Designing a minibinder against a fungal TUDOR domain protein

The binder covers a patch of strands on its target, together with a neighbouring loop and a proline-rich tail. The target is the hypervirulence associated TUDOR domain-containing protein from Pleosporomycetidae, possibly just one domain of it. All structures and effects on binding described here come from computation, not experiment.

Target sequence: MVFSQNTHVTFTNSAGDDVVGVVKGYSDGKYSIQVRSELGSHETMQVDDSKVKELKVSDPTPCPVAGKK

Starting binder, 93 residues: MSEEEKKELGLEIIEHFLEIVEEIKDKLSKKQIEELRRKIEKMREELLNGNEDILMESDDTYFMYISGFGVLLAIFYDKKTKMFRHYIKIERQ

The predicted pose of the binder on its target:
Amino acid sequence: MVFSQNTHVTFTNSAGDDVVGVVKGYSDGKYSIQVRSELGSHETMQVDDSKVKELKVSDPTPCPVAGKK
Amino acid sequence: MSEEEKKELGLEIIEHFLEIVEEIKDKLSKKQIEELRRKIEKMREELLNGNEDILMESDDTYFMYISGFGVLLAIFYDKKTKMFRHYIKIERQ
């Protein structure tokens, strides 16, 4: 199944770092993903669909991990 | 959202990152905790210095993330509901 535009996704880049971005498109087995570059701007990367996973975020909460007692 | 409002939202997300690290620190090594805290402080400094590009945007959300040594944390602010959500991944190796 192809993730739709505006889906939050993650992949591991060529440097071995986990990246979070937003799907902007899909073509020929590759996602176009908007990411934040290390130099502080946003850019679009082409990433093989096999390397891309959806970030399924939690239900809303006032404190993201509260509830430890 | 104005640039000042984005800065304030980013700083609020920073506080949520700190809360997450405190809640999950029992599952993390000292090295992982130090790296996450270092990255959180760097993001705070960038926001205070006016770098709003660190706050990312989709049609529905503003979000920030940190990663290092097999840990990925992301926090999302939903523009419509005005509520926060999170994602936590901790890899064992």
């Amino acid at each position: 199944m192809v993730f739709s535009q505006n889906t939050h996704v993650t992949f591991t880049n060529s440097a071995g770092d986990d990246v979070v971005g937003v799907v902007k498109g899909y073509s020929d087995g590759k996602y176009s993903i908007q990411v934040r570059s290390e130099l502080g701007s946003h850019e679009t990367m082409q990433v093989d669909d096999s390397k891309v996973k959806e970030l399924k975020v939690s239900d809303p909460t006032p404190c993201p991990v509260a509830g430890k007692k | 959202m104005s640039e000042e409002e984005k800065k304030e939202l980013g700083l609020e997300i920073i506080e949520h990152f700190l809360e997450i690290v405190e809640e999950i620190k029992d599952k993390l090594s000292k090295k992982q905790i130090e790296e996450l805290r270092r990255k959180i402080e760097k993001m705070r400094e960038e926001l205070l210095n006016g770098n709003e590009d660190i706050l990312m945007e989709s049609d529905d959300t503003y979000f920030m993330y940190i990663s290092g040594f097999g840990v990925l944390l992301a926090i999302f602010y939903d523009k419509k509901t005005k509520m926060f959500r999170h994602y936590i991944k901790i890899e064992r190796q």

Each round makes substitutions in the current lead, the best binder so far, and is compared with it. Residues belong to the binder unless identified as the target's.

1. Strand residue Phe76 rests on the target's His8, Leu55 and Val57, while His86 hydrogen-bonds to target Ser58 and touches Pro64 there. What do Phe76→Glu and His86→Leu do? Predicted binding is greatly reduced. Glu76 hydrogen-bonds to target His8, but both positions lose their packing and the binder shifts. A charge beside hydrophobic side chains is plausibly costly, though either substitution could be responsible.

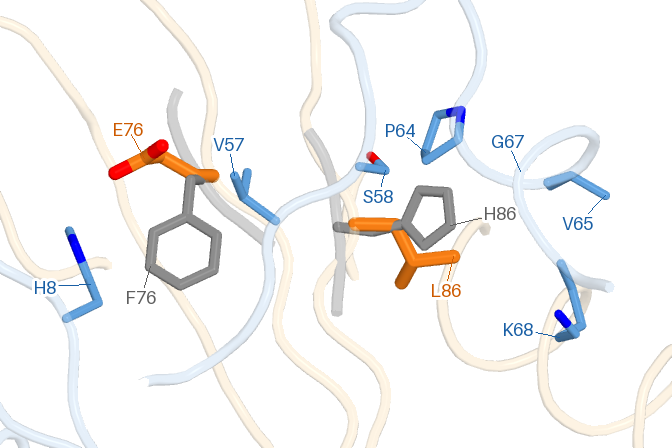
His86→Leu and Phe76→Glu near target His8, Val57, Ser58 and Pro64, with old side chains gray, new ones orange and target residues blue. The close-ups each come from a single predicted structure, whose polar contacts are dashed; some don't hold up in repeat predictions, and the text doesn't count them.

2. His16, in the first helix, has no steady contact with the target. Does His16→Asn matter? Predicted binding is essentially unchanged, and the starting design remains the lead. Asn16 only grazes target Cys63, probably too lightly to count.

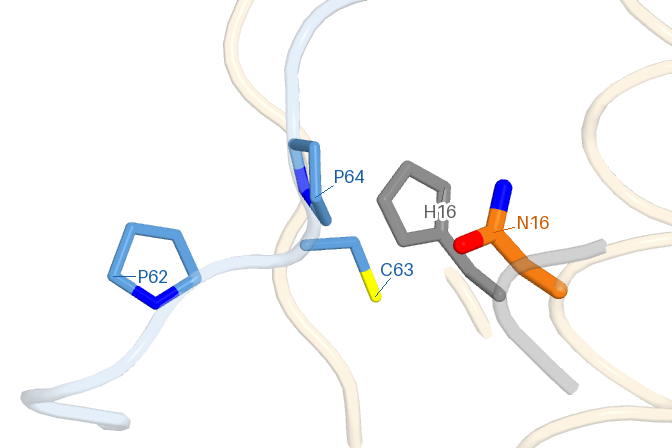
His16→Asn beside target Pro62, Cys63 and Pro64.

3. Loop residue Asp53 touches target Gly40, Ser41 and His42, and strand residue Phe84 brushes target Pro60 and Thr61. What if His16→Asn is combined with Asp53→Gly and Phe84→Trp? Predicted binding is improved, and all three enter the current lead. Trp84 lies against target Cys63 and Pro64 and pairs backbones with target Thr61. Asn16 now reaches target Pro64 and Val65, while Gly53 makes a backbone hydrogen bond with target Gly40. The larger ring may settle the tail where Asn16 can meet it, but this round cannot divide the credit.

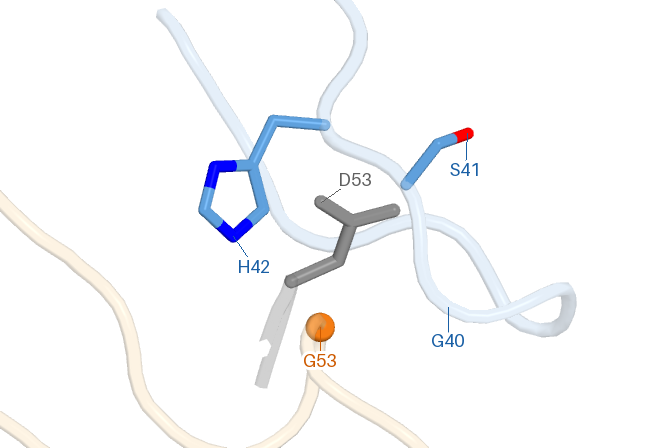
Asp53→Gly beside target Gly40, Ser41 and His42.

4. Gly53 holds target Gly40 through the backbone alone. What comes of Gly53→Ser? There is no appreciable change in predicted binding, so glycine stays. Serine touches target Gly40, Ser41 and His42, much as aspartate did, which suggests these extra loop contacts are worth little.

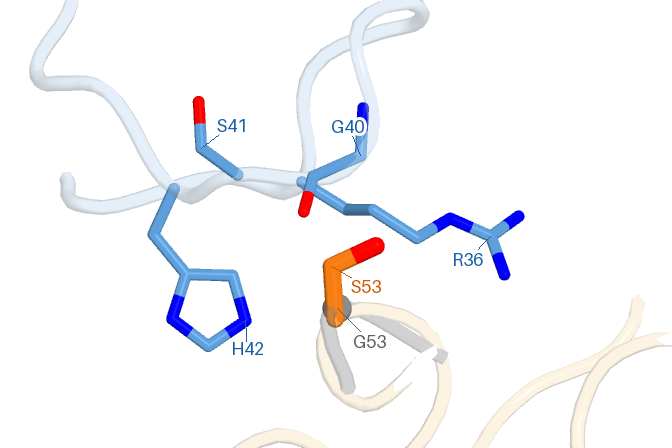
Gly53→Ser with target Arg36, Gly40, Ser41 and His42.

5. Trp84 contacts the target's Thr61, Cys63 and Pro64. How does Trp84→Leu fare? Predicted binding is reduced. Leucine finds no steady partner, and Asn16 and Met83 also lose packing against the tail. Being hydrophobic seems insufficient here, where a broad ring may support several neighbouring contacts.

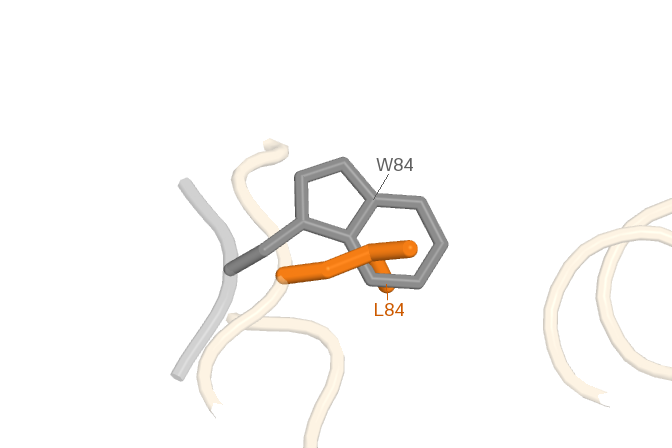
Trp84→Leu, with the earlier binder superimposed on the new pose and no target residue near enough to draw.

6. Asn16 contacts target Pro64 and Val65, loop residue Glu57 skims target Val22, Gln34 and His42, and strand residue Tyr65 covers target Val19 and Val20. What follows from Asn16→Pro, Glu57→Ala and Tyr65→Leu? Predicted binding is sharply reduced. The binder cannot be placed reliably, so there are no contacts to interpret. Proline may disrupt the helix and leucine may cover the valines less well, but neither is tested alone.

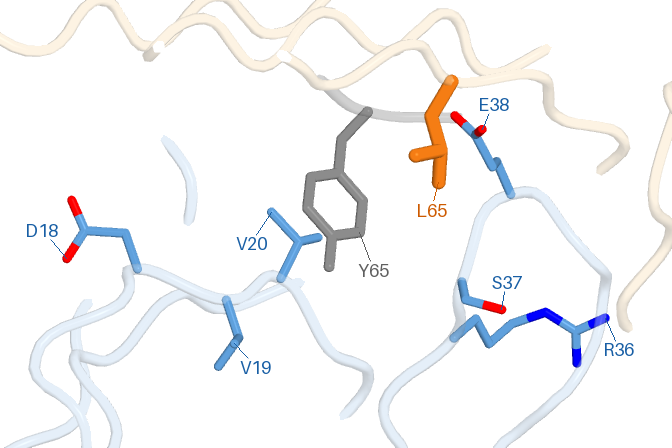
Tyr65→Leu near target Asp18, Val19, Val20 and Arg36.

7. Met43, in the second helix, grazes target Arg36. On the strands, Leu72 meets target Asp18 and Val20, and Arg85 meets target Val57 and Pro60. What about Met43→Pro, Leu72→Met and Arg85→Pro? Together they reduce predicted binding. Met72 and Pro85 keep the same partners, while Pro43 has none. Proline lacks a backbone NH, so strain in the helix or strand is a possible cause.

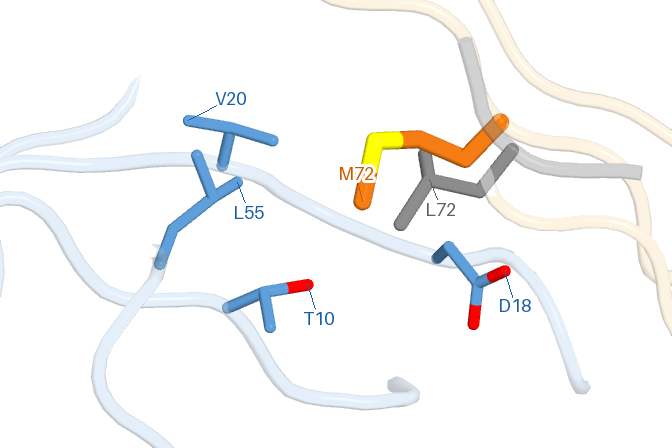
Leu72→Met among target Thr10, Asp18, Val20 and Leu55.

8. Glu57 sits lightly against the target, while His86 engages target Ser58 with both backbone and side chain. What is the effect of Glu57→Asn with His86→Ala? Predicted binding is reduced. Asn57 gains backbone hydrogen bonds to target Gln34 and His42. Ala86 retains the backbone pairing but loses histidine's packing and side-chain hydrogen bond. That loss may matter, as may hydrogen bonds lost to target Asn6 and His8.

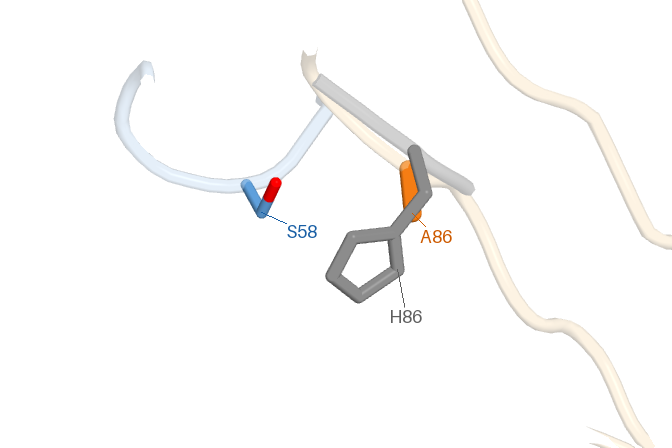
His86→Ala beside target Ser58.

9. Asn16 touches target Pro64 and Val65, and His86 lies on target Ser58. How do Asn16→His and His86→Val compare? The pair reduces predicted binding. His16 makes no steady contact, and Val86 keeps only the backbone's bonds. Every replacement of His86 so far accompanies a decline, suggesting its polar ring is useful, though each comes with another substitution.

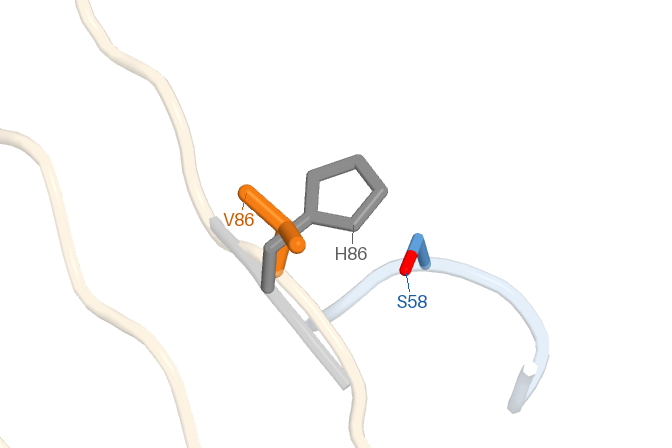
His86→Val beside target Ser58.

10. Helix residue Glu15 has no steady partner, and strand residue Ser67 hydrogen-bonds to the backbone of target Asp18. What happens with Glu15→Gln and Ser67→Ala? Predicted binding is about the same, and neither is kept. Gln15 remains out of contact, while Ala67 still touches target Asp18 without the hydrogen bond, which therefore appears dispensable.

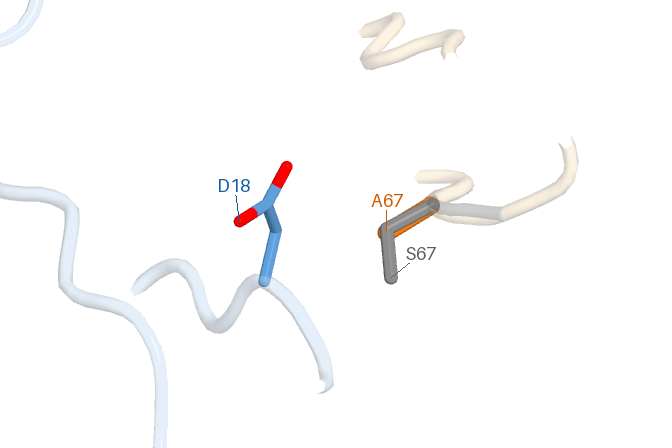
Ser67→Ala beside target Asp18.

11. With Ser67 sitting against target Asp18, what does Ser67→Lys bring? Predicted binding is greatly reduced. Lysine forms a salt bridge with target Asp17, but hydrogen bonds elsewhere, to target Gly40 and Asn6, are lost or rearranged. Since serine and alanine both fit, the long side chain probably disturbs how the binder sits, outweighing the attraction.

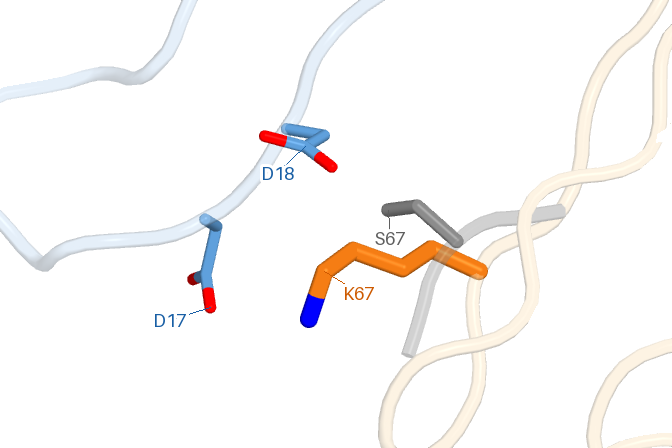
Ser67→Lys with target Asp17 and Asp18.

12. Helix residue Glu23 has no steady contact in the current lead, and Tyr65 covers target Val19 and Val20. What do Glu23→Lys and Tyr65→Trp produce? Predicted binding is improved, and both are carried forward. Trp65 keeps the valines and adds packing and a backbone hydrogen bond with target Arg36. Arg38 and Lys39 also form salt bridges with target Glu38. Lys23 has no steady partner here, so the wider ring is the likelier contributor, although it is not isolated.

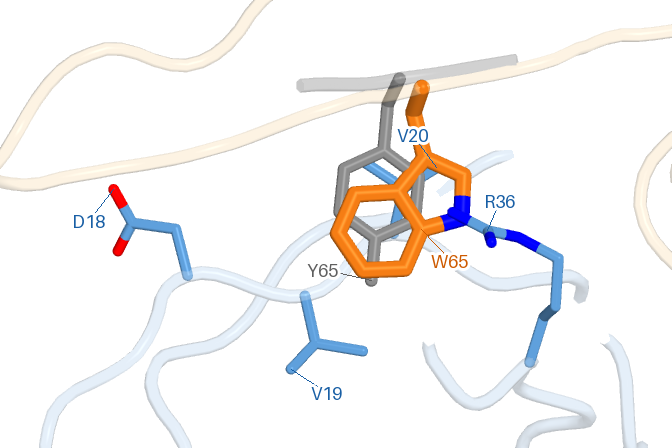
Tyr65→Trp with target Asp18, Val19, Val20 and Arg36.

13. Trp84 still lies on target Cys63 and Pro64 and bonds to target Thr61. What results from Trp84→Asp? Predicted binding is reduced. Aspartate preserves the backbone bond but loses the packing, and Asn16 and Glu19 lose their packing on the tail too. As with leucine, the missing aromatic surface is the likely reason.

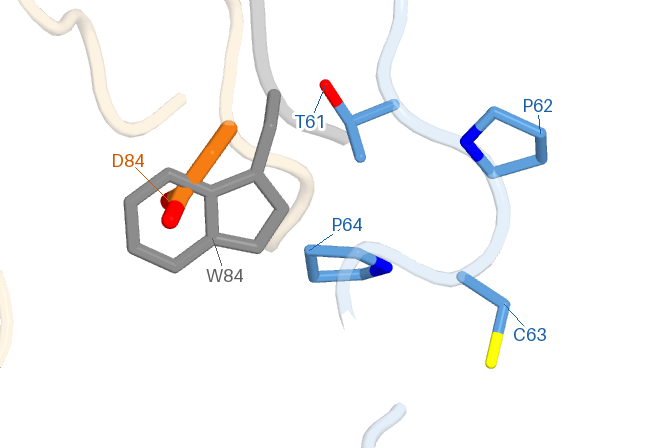
Trp84→Asp alongside target Thr61, Pro62, Cys63 and Pro64.

14. In the helices, Glu19 touches target Ala66, Asp26 has no steady contact, and Glu46 brushes target Leu39. Do Glu19→Ser, Asp26→Ser and Glu46→Met make a difference? They leave predicted binding effectively unchanged and are not retained. Neither serine holds the target, while Met46 settles against target Leu39. These peripheral changes may be minor or may cancel.

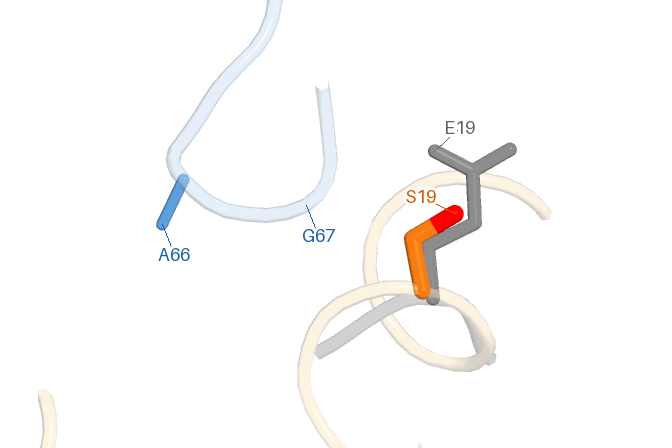
Glu19→Ser near target Ala66 and Gly67.

15. On the strands, Thr61 touches and hydrogen-bonds to target His8, and Lys82 grazes target Pro62. What comes of Thr61→Ser with Lys82→Gly? Predicted binding holds roughly level, and the current lead stands. Ser61 only skims target His8 and Gly82 has no steady contact. The binder's Ser58 now leans on that histidine, perhaps compensating.

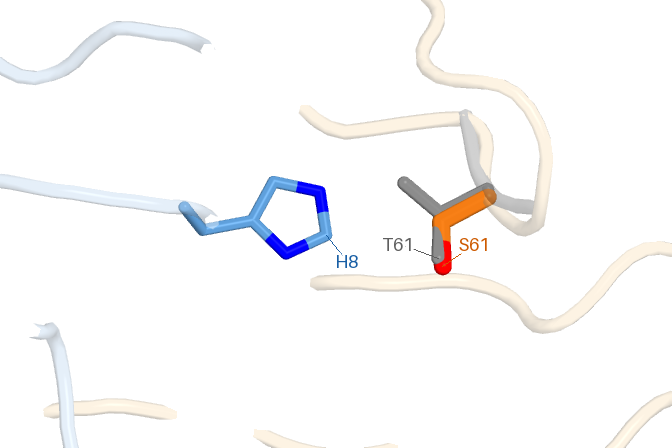
Thr61→Ser beside target His8.

16. Met64, next to Trp65 in the first strand, makes no steady target contact. What does Met64→Ile do? Predicted binding is improved, and isoleucine joins the current lead. It only brushes target Arg36, so the contacts do not explain the gain. Beta-branched residues suit strands, and this one may steady the backbone that carries Trp65.

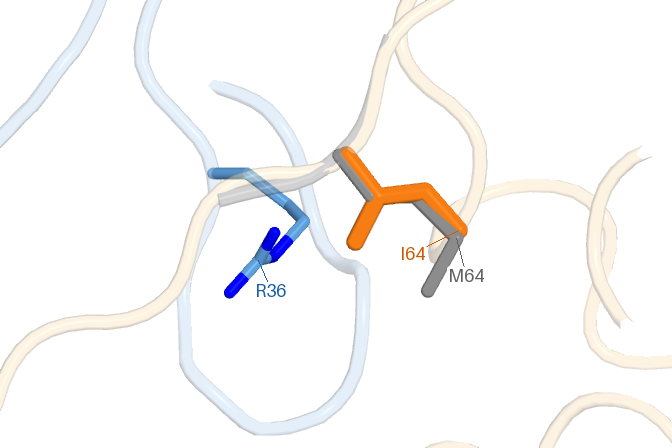
Met64→Ile near target Arg36.

The best design comes from round 16 and carries His16→Asn, Glu23→Lys, Asp53→Gly, Met64→Ile, Tyr65→Trp and Phe84→Trp. Its predicted binding is greatly improved over the start, and its interface is modelled with confidence.

Final sequence: MSEEEKKELGLEIIENFLEIVEKIKDKLSKKQIEELRRKIEKMREELLNGNEGILMESDDTYFIWISGFGVLLAIFYDKKTKMWRHYIKIERQ

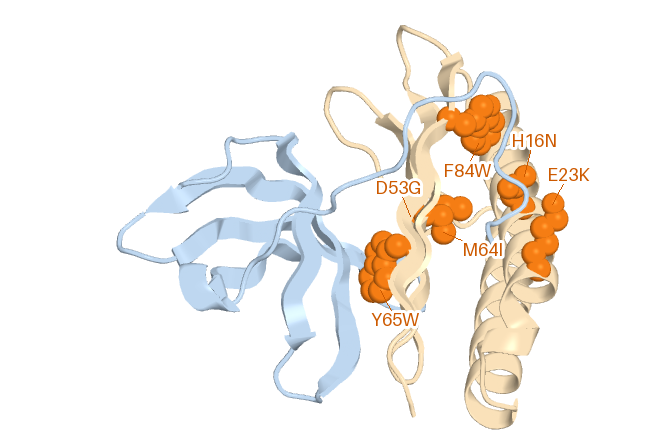
The final complex, with the target pale blue, the binder pale orange and side chains that differ from the start as orange spheres.

The predictions favor a binder that lays broad rings on both the target's strands and its tail. The clearest case is Trp84 against target Cys63 and Pro64, where neither leucine nor aspartate serves as well. Trp65 spans target Val19, Val20 and Arg36, with isoleucine preferred to methionine next door. Phe63 and Phe76 flank target His8, His86 binds target Ser58, and Asn16 meets target Pro64, although support for these comes from modelled contacts and combined substitutions.

Position 67 is best kept small, while position 53 accepts glycine or serine. The predictions argue against lysine at 67 despite its salt bridge and, less directly, against a charge at 76, aliphatic replacements for His86, and prolines within the binder's helices or strands.